# Design review: a minibinder against a Ktedonobacterales oxidoreductase

The target is a nitroreductase family deazaflavin-dependent oxidoreductase from Ktedonobacterales, possibly one domain of the full protein: MTTDSLQSTTQANASEKAPAIFTLINRLMIPLLRSPLHGIASHTLVLLSFQGRKTGKTYTFPTGYTQQGNQIEVISSRSWWKNLRGNARVTLWLRGKKRTGEAEVFYGDETVAQALIPLAGRSRQMRKLYEIELDAQGQPEEEGVRRAALATALVRVRLDP

The starting design is a helical minibinder of 84 residues: SEEAREAVREALEYLEEKVEKSKGNDKKVIEYFQLAVFVALAFGVSSLSDEAKEILKRMASYVPEDDPESDALFELFEALLAAD

The site on the target includes a strand running through Y59, F61, P62 and T63, a largely polar stretch from S76 to W80, and a helical patch from R124 to Y130. Binder helix 4 reaches all three. The loop before it meets target R78 and S79, helix 3 faces target R124, Q125 and K128, and helix 2 lies against the target's N-terminal region.

All structures and binding effects described here are computed predictions, not measurements. Each step makes one edit to the reference, meaning the best design up to that point.

## Helix 4 at target M126 and F61

The first step models L81Q, which appears to impair binding. Binder L81 rests against target M126, a pairing of two nonpolar side chains. With glutamine there, the binder cannot be placed reliably, so the new contacts are unknown. A polar amide is probably a poor substitute for leucine beside methionine. The starting design remains the reference.

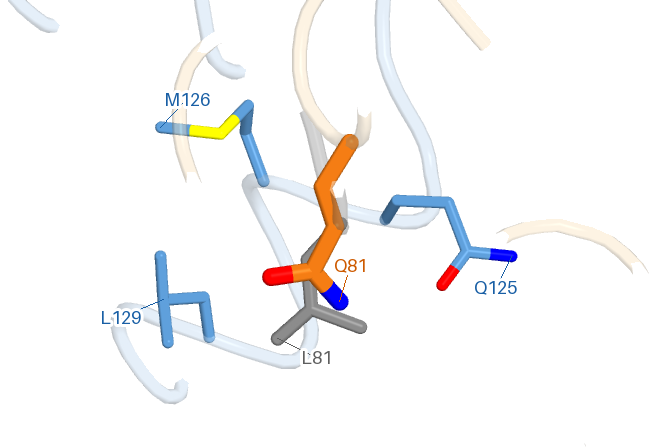
L81Q beside target Q125, M126 and L129, with the old side chain in gray, the new one in orange and target residues in blue. Dashes in these pictures mark polar contacts in a single prediction; the description keeps to bonds found in a majority of the models.

With A72V, the predicted interaction is undermined. Binder A72 sits against the ring of target F61, and the valine variant has no dependable docking arrangement. The space may admit only a small side chain, and valine's branching also suits a helix less well. Alanine stays.

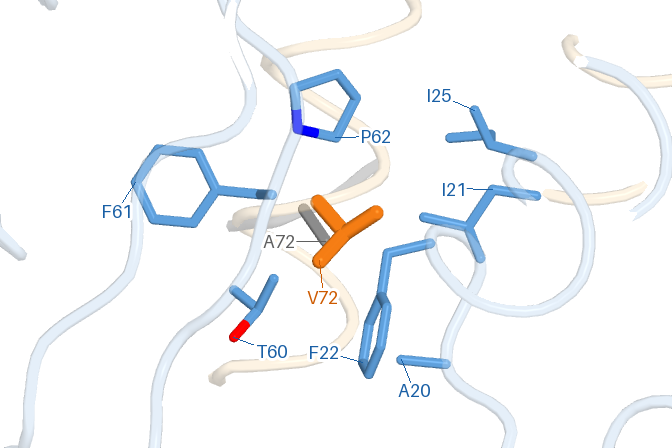
A72V, with the variant laid onto the earlier design's pose, among target residues including I21, F61 and P62.

## Helix 3 and the target's N-terminal region

Modeled engagement of the target by the D50E variant persists essentially unchanged. In helix 3, binder D50 forms a salt bridge with target R124. The longer glutamate keeps it, adds another to target K128 and hydrogen-bonds to target Q125, while the binder repositions and brings its A79 against target L45. The added contacts bring no evident advantage, perhaps because water competes for such polar groups, and the edit is not kept.

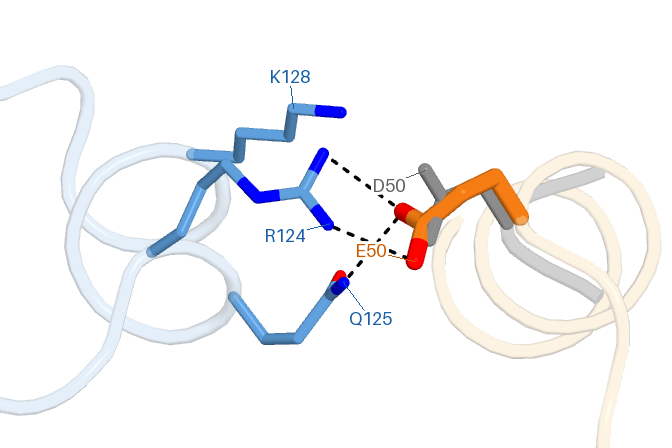
D50E with target R124, Q125 and K128, the old binder laid onto the new pose.

L35Q yields a binder expected to grip the target about as firmly as the reference does. Binder L35, in helix 2, lies against target L6, whereas glutamine finds no lasting partner. As the binder resettles, its F38 leaves target L28 and its E75 gains contact with target T63. These helix 2 contacts seem either minor or easily compensated. The reference is unchanged.

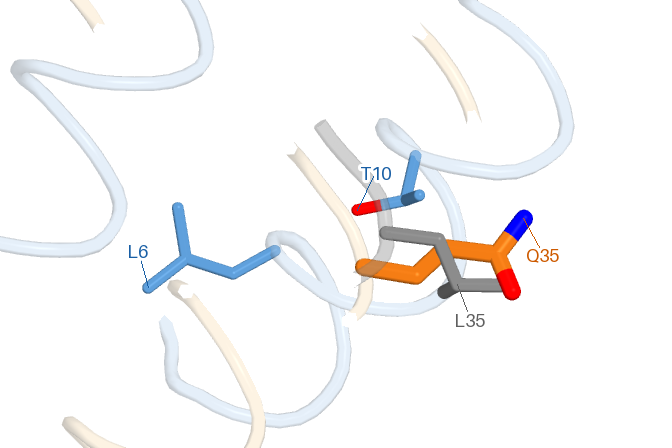
L35Q near target L6 and T10.

As a variant of the reference, L73A is predicted to be a stronger binder. Binder L73, in helix 4, only grazes target I21, and alanine makes no persistent contact. The binder moves, giving up the contacts of its F38 with target L28 and its A79 with target T63. Those losses do not explain a gain, though removing bulk may let the helix seat more comfortably. L73A is carried forward.

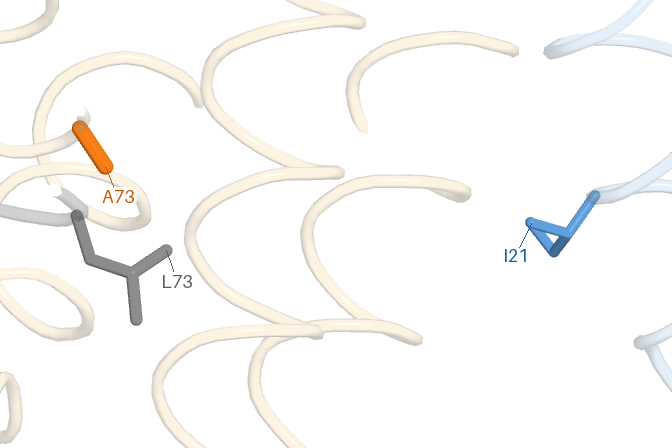
L73A next to target I21.

## Beside target R78

Should F74Y be made, recognition of the target is expected to improve. Both rings at this helix 4 position lie against target R78, and no new contact appears. Aromatic faces pair well with arginine's flat, charged end, and tyrosine's hydroxyl may better suit the polar loop around it. The reference becomes L73A/F74Y.

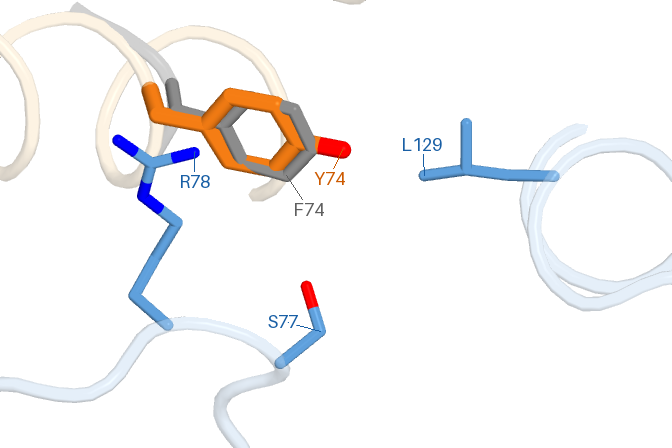
F74Y with target S77, R78 and L129.

## Helices 1 and 2

The next step models F43V, which appears to leave binding largely unaffected. Neither phenylalanine nor valine at this helix 2 position keeps in touch with the target, which probably explains why the change in size matters so little. The edit is set aside.

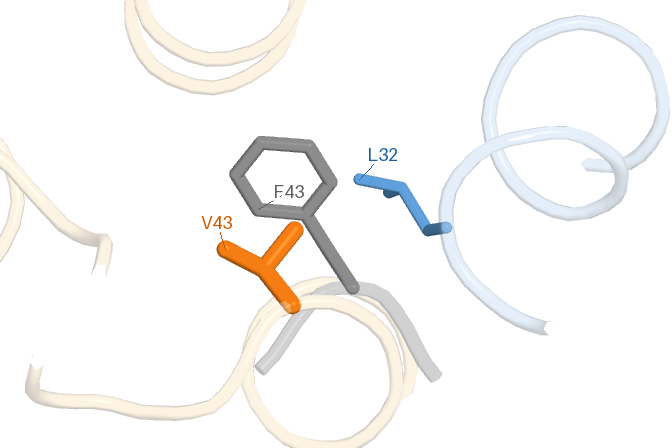
F43V with target L32.

With A11S, the computed interaction is essentially undisturbed. Binder A11, in helix 1, just brushes target L24, and the more polar serine has no regular partner. There seems to be little here to lose, and the reference keeps alanine.

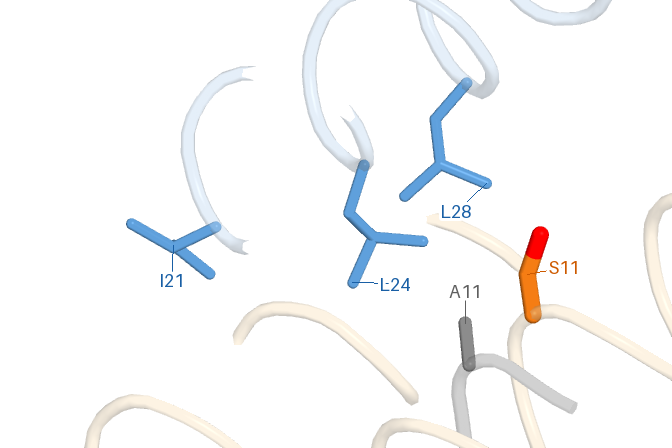
A11S near target I21, L24 and L28.

## Along the face of helix 4

Predicted engagement by the L76A variant wanes sharply. Binder L76 presses against target P62, whose nonpolar ring alanine can hardly reach. The large loss suggests that leucine's bulk fills an important space over the target strand, and L76 stays. The same substitution helps at binder position 73, so the worth of a leucine appears to depend on how fully it meets the target.

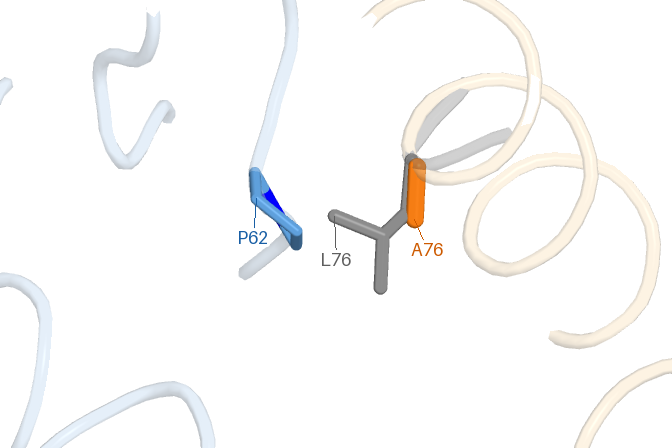
L76A at target P62, the old binder laid onto the new pose.

A82G yields a binder predicted to hold the target less firmly than the reference. The methyl group of binder A82 rests on target M126, and glycine retains only a marginal touch. Lost nonpolar contact and a looser helix end could both contribute. Alanine is retained.

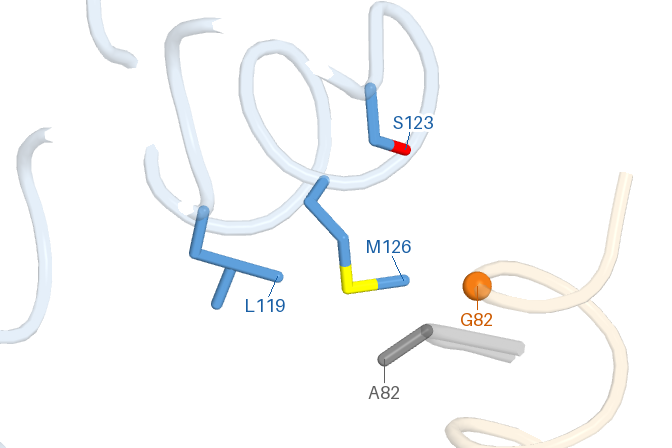
A82G with target L119, S123 and M126.

Compared with the reference, Y74W is a weaker binder in the model. Tryptophan keeps tyrosine's contact with target R78 and even adds a hydrogen bond to target S77, so the contacts alone do not account for the decline. The larger ring system may fit less easily beside the loop. Tyrosine stays.

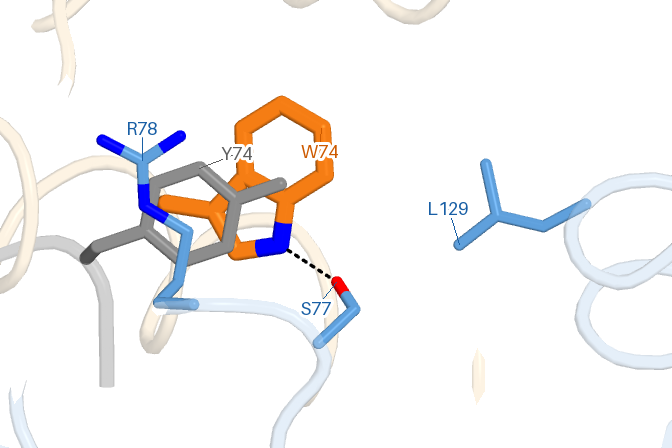
Y74W with target S77, R78 and L129.

## The binder loop and target S77 to S79

Should P64Q be made, predicted recognition continues much as before. This binder loop position hydrogen-bonds to target R78 through its backbone, a bond that glutamine preserves and that plausibly depends little on the side chain. Binder E65 gains contact with target R78 without a clear benefit. The edit is not adopted.

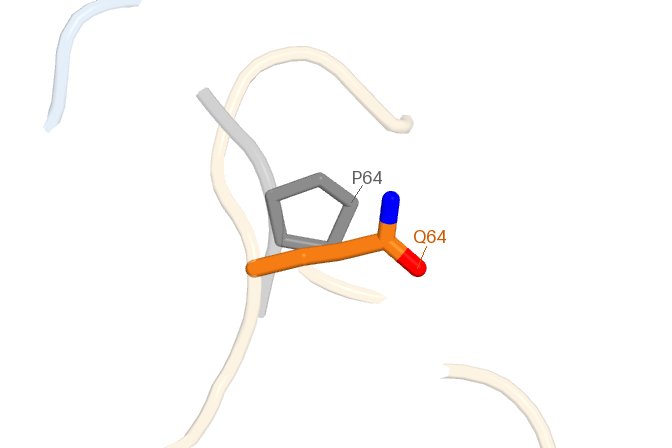
P64Q, with no target residue close enough to be drawn.

Modeled next is V63L, which appears to enhance binding. Valine and leucine at this loop position both only skim target R78. The differences arise in helix 4, where binder Y74 gains a hydrogen bond to target S77 and binder E78 switches its hydrogen bond from target S77 to Y130. The larger side chain may act indirectly, by adjusting how loop and helix sit together. The reference is now V63L/L73A/F74Y.

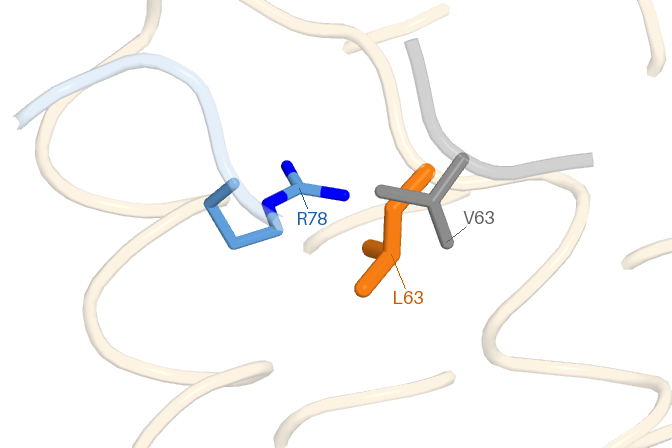
V63L beside target R78.

With Y74E, the predicted interaction is severely undermined. Binder Y74 lies along target R78 and hydrogen-bonds to target S77, while the glutamate variant cannot be positioned with any certainty. An acid might look like a natural partner for arginine, but the variants at this position together suggest a need for an aromatic ring, with tyrosine offering the best balance of size and polarity. The edit is dropped.

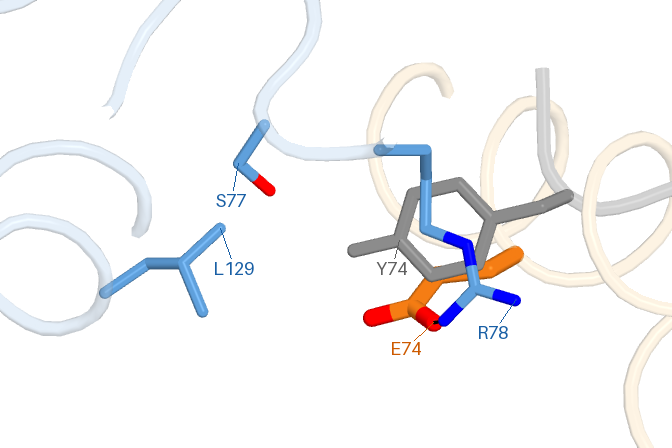
Y74E with target S77, R78 and L129.

## Around target Q125

Computed engagement by the D84G variant weakens. D84, the binder's last residue, has only a glancing contact with target Q125, and glycine has none that lasts. Elsewhere, binder E65 loses its hydrogen bond to target S79 and binder P68 leaves target K57, although binder E78 settles against target Y130. These distant losses, or the removal of negative charge near a basic patch, may be responsible, but the cause is unclear. D84 stays.

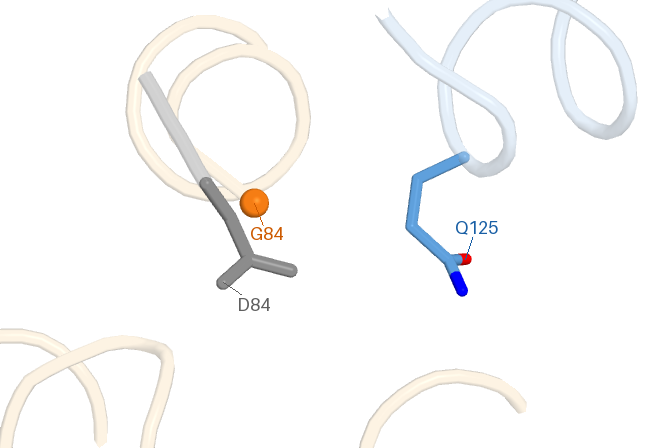
D84G near target Q125.

K53Y gives a binder expected to hold the target about as firmly as the reference. In helix 3, binder K53 touches target Q125 but sits near the like charge of target R124. Tyrosine keeps the contact and removes the charge. The binder reorients, gaining hydrogen bonds from its D50, E78 and L81 backbone to target Q125, S77 and S123, respectively. In exchange, binder K57 loses its bond to target Q125, and binder E78 loses its contact with target M126 and its bond to Y130. Gains and losses seem to cancel, and lysine is retained.

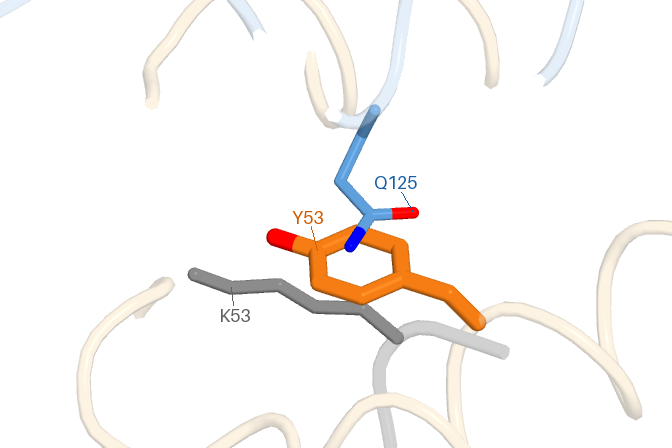
K53Y beside target Q125.

## The start of helix 4 at target Y59

As a variant of the reference, P68I is a stronger predicted binder. Binder P68 touches target K57 and Y59, while isoleucine rests on Y59 alone. The binder resettles so that its D71 lies against target R78 and hydrogen-bonds to target S79 and the backbone of W80. The bonds from binder E65 to target S79 and binder Y74 to target S77 disappear. The benefit may come from isoleucine's fit against the aromatic ring, the closer seating of D71, or both. P68I is kept.

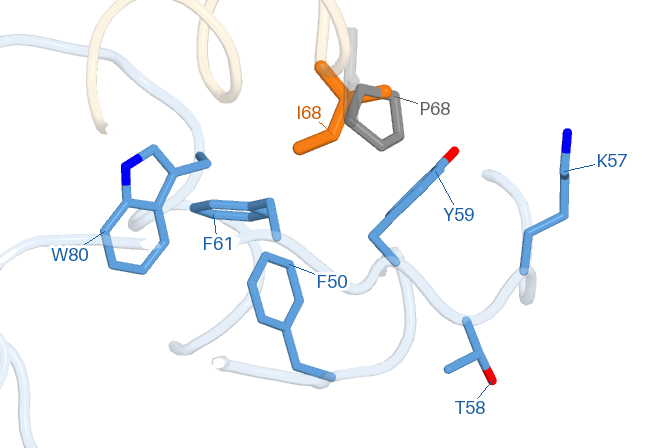
P68I among target residues including K57, Y59, F61 and W80.

## The whole interface

The best design overall is V63L/P68I/L73A/F74Y, predicted to bind far better than the starting design and with a confidently modeled interface: SEEAREAVREALEYLEEKVEKSKGNDKKVIEYFQLAVFVALAFGVSSLSDEAKEILKRMASYLPEDDIESDAAYELFEALLAAD

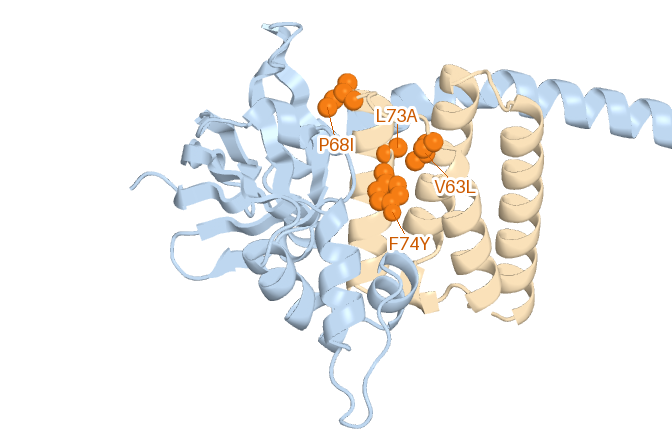
The final complex, with the target in pale blue, the binder in pale orange and side chains that differ from the start as orange spheres.

The predictions favor an interface carried by binder helix 4. Along the target strand, they favor isoleucine at binder position 68 against Y59, a small alanine at 72 against F61 and, especially, a full-sized leucine at 76 against P62 and L45. Target M126 is best served by the nonpolar binder residues L81 and A82, and target R78 by tyrosine at 74. Leucine at 63, alanine at 73 and aspartate at 84 are also preferred, despite making little direct contact.

The final model adds a polar network from binder D71 to target R78, S79 and W80, from binder E75 to target T63, S76 and W80, and from binder E78 to target Y130. No step edits these acids, so their individual worth is untested.

The changes to avoid, according to the predictions, are shrinking binder position 76 or putting glutamate at 74, followed by tryptophan at 74, valine at 72, glutamine at 81 and glycine at 82 or 84. The edits tried at binder positions 11, 35, 43, 50, 53 and 64 make little difference, and an extra salt bridge or hydrogen bond does not by itself mean stronger predicted binding.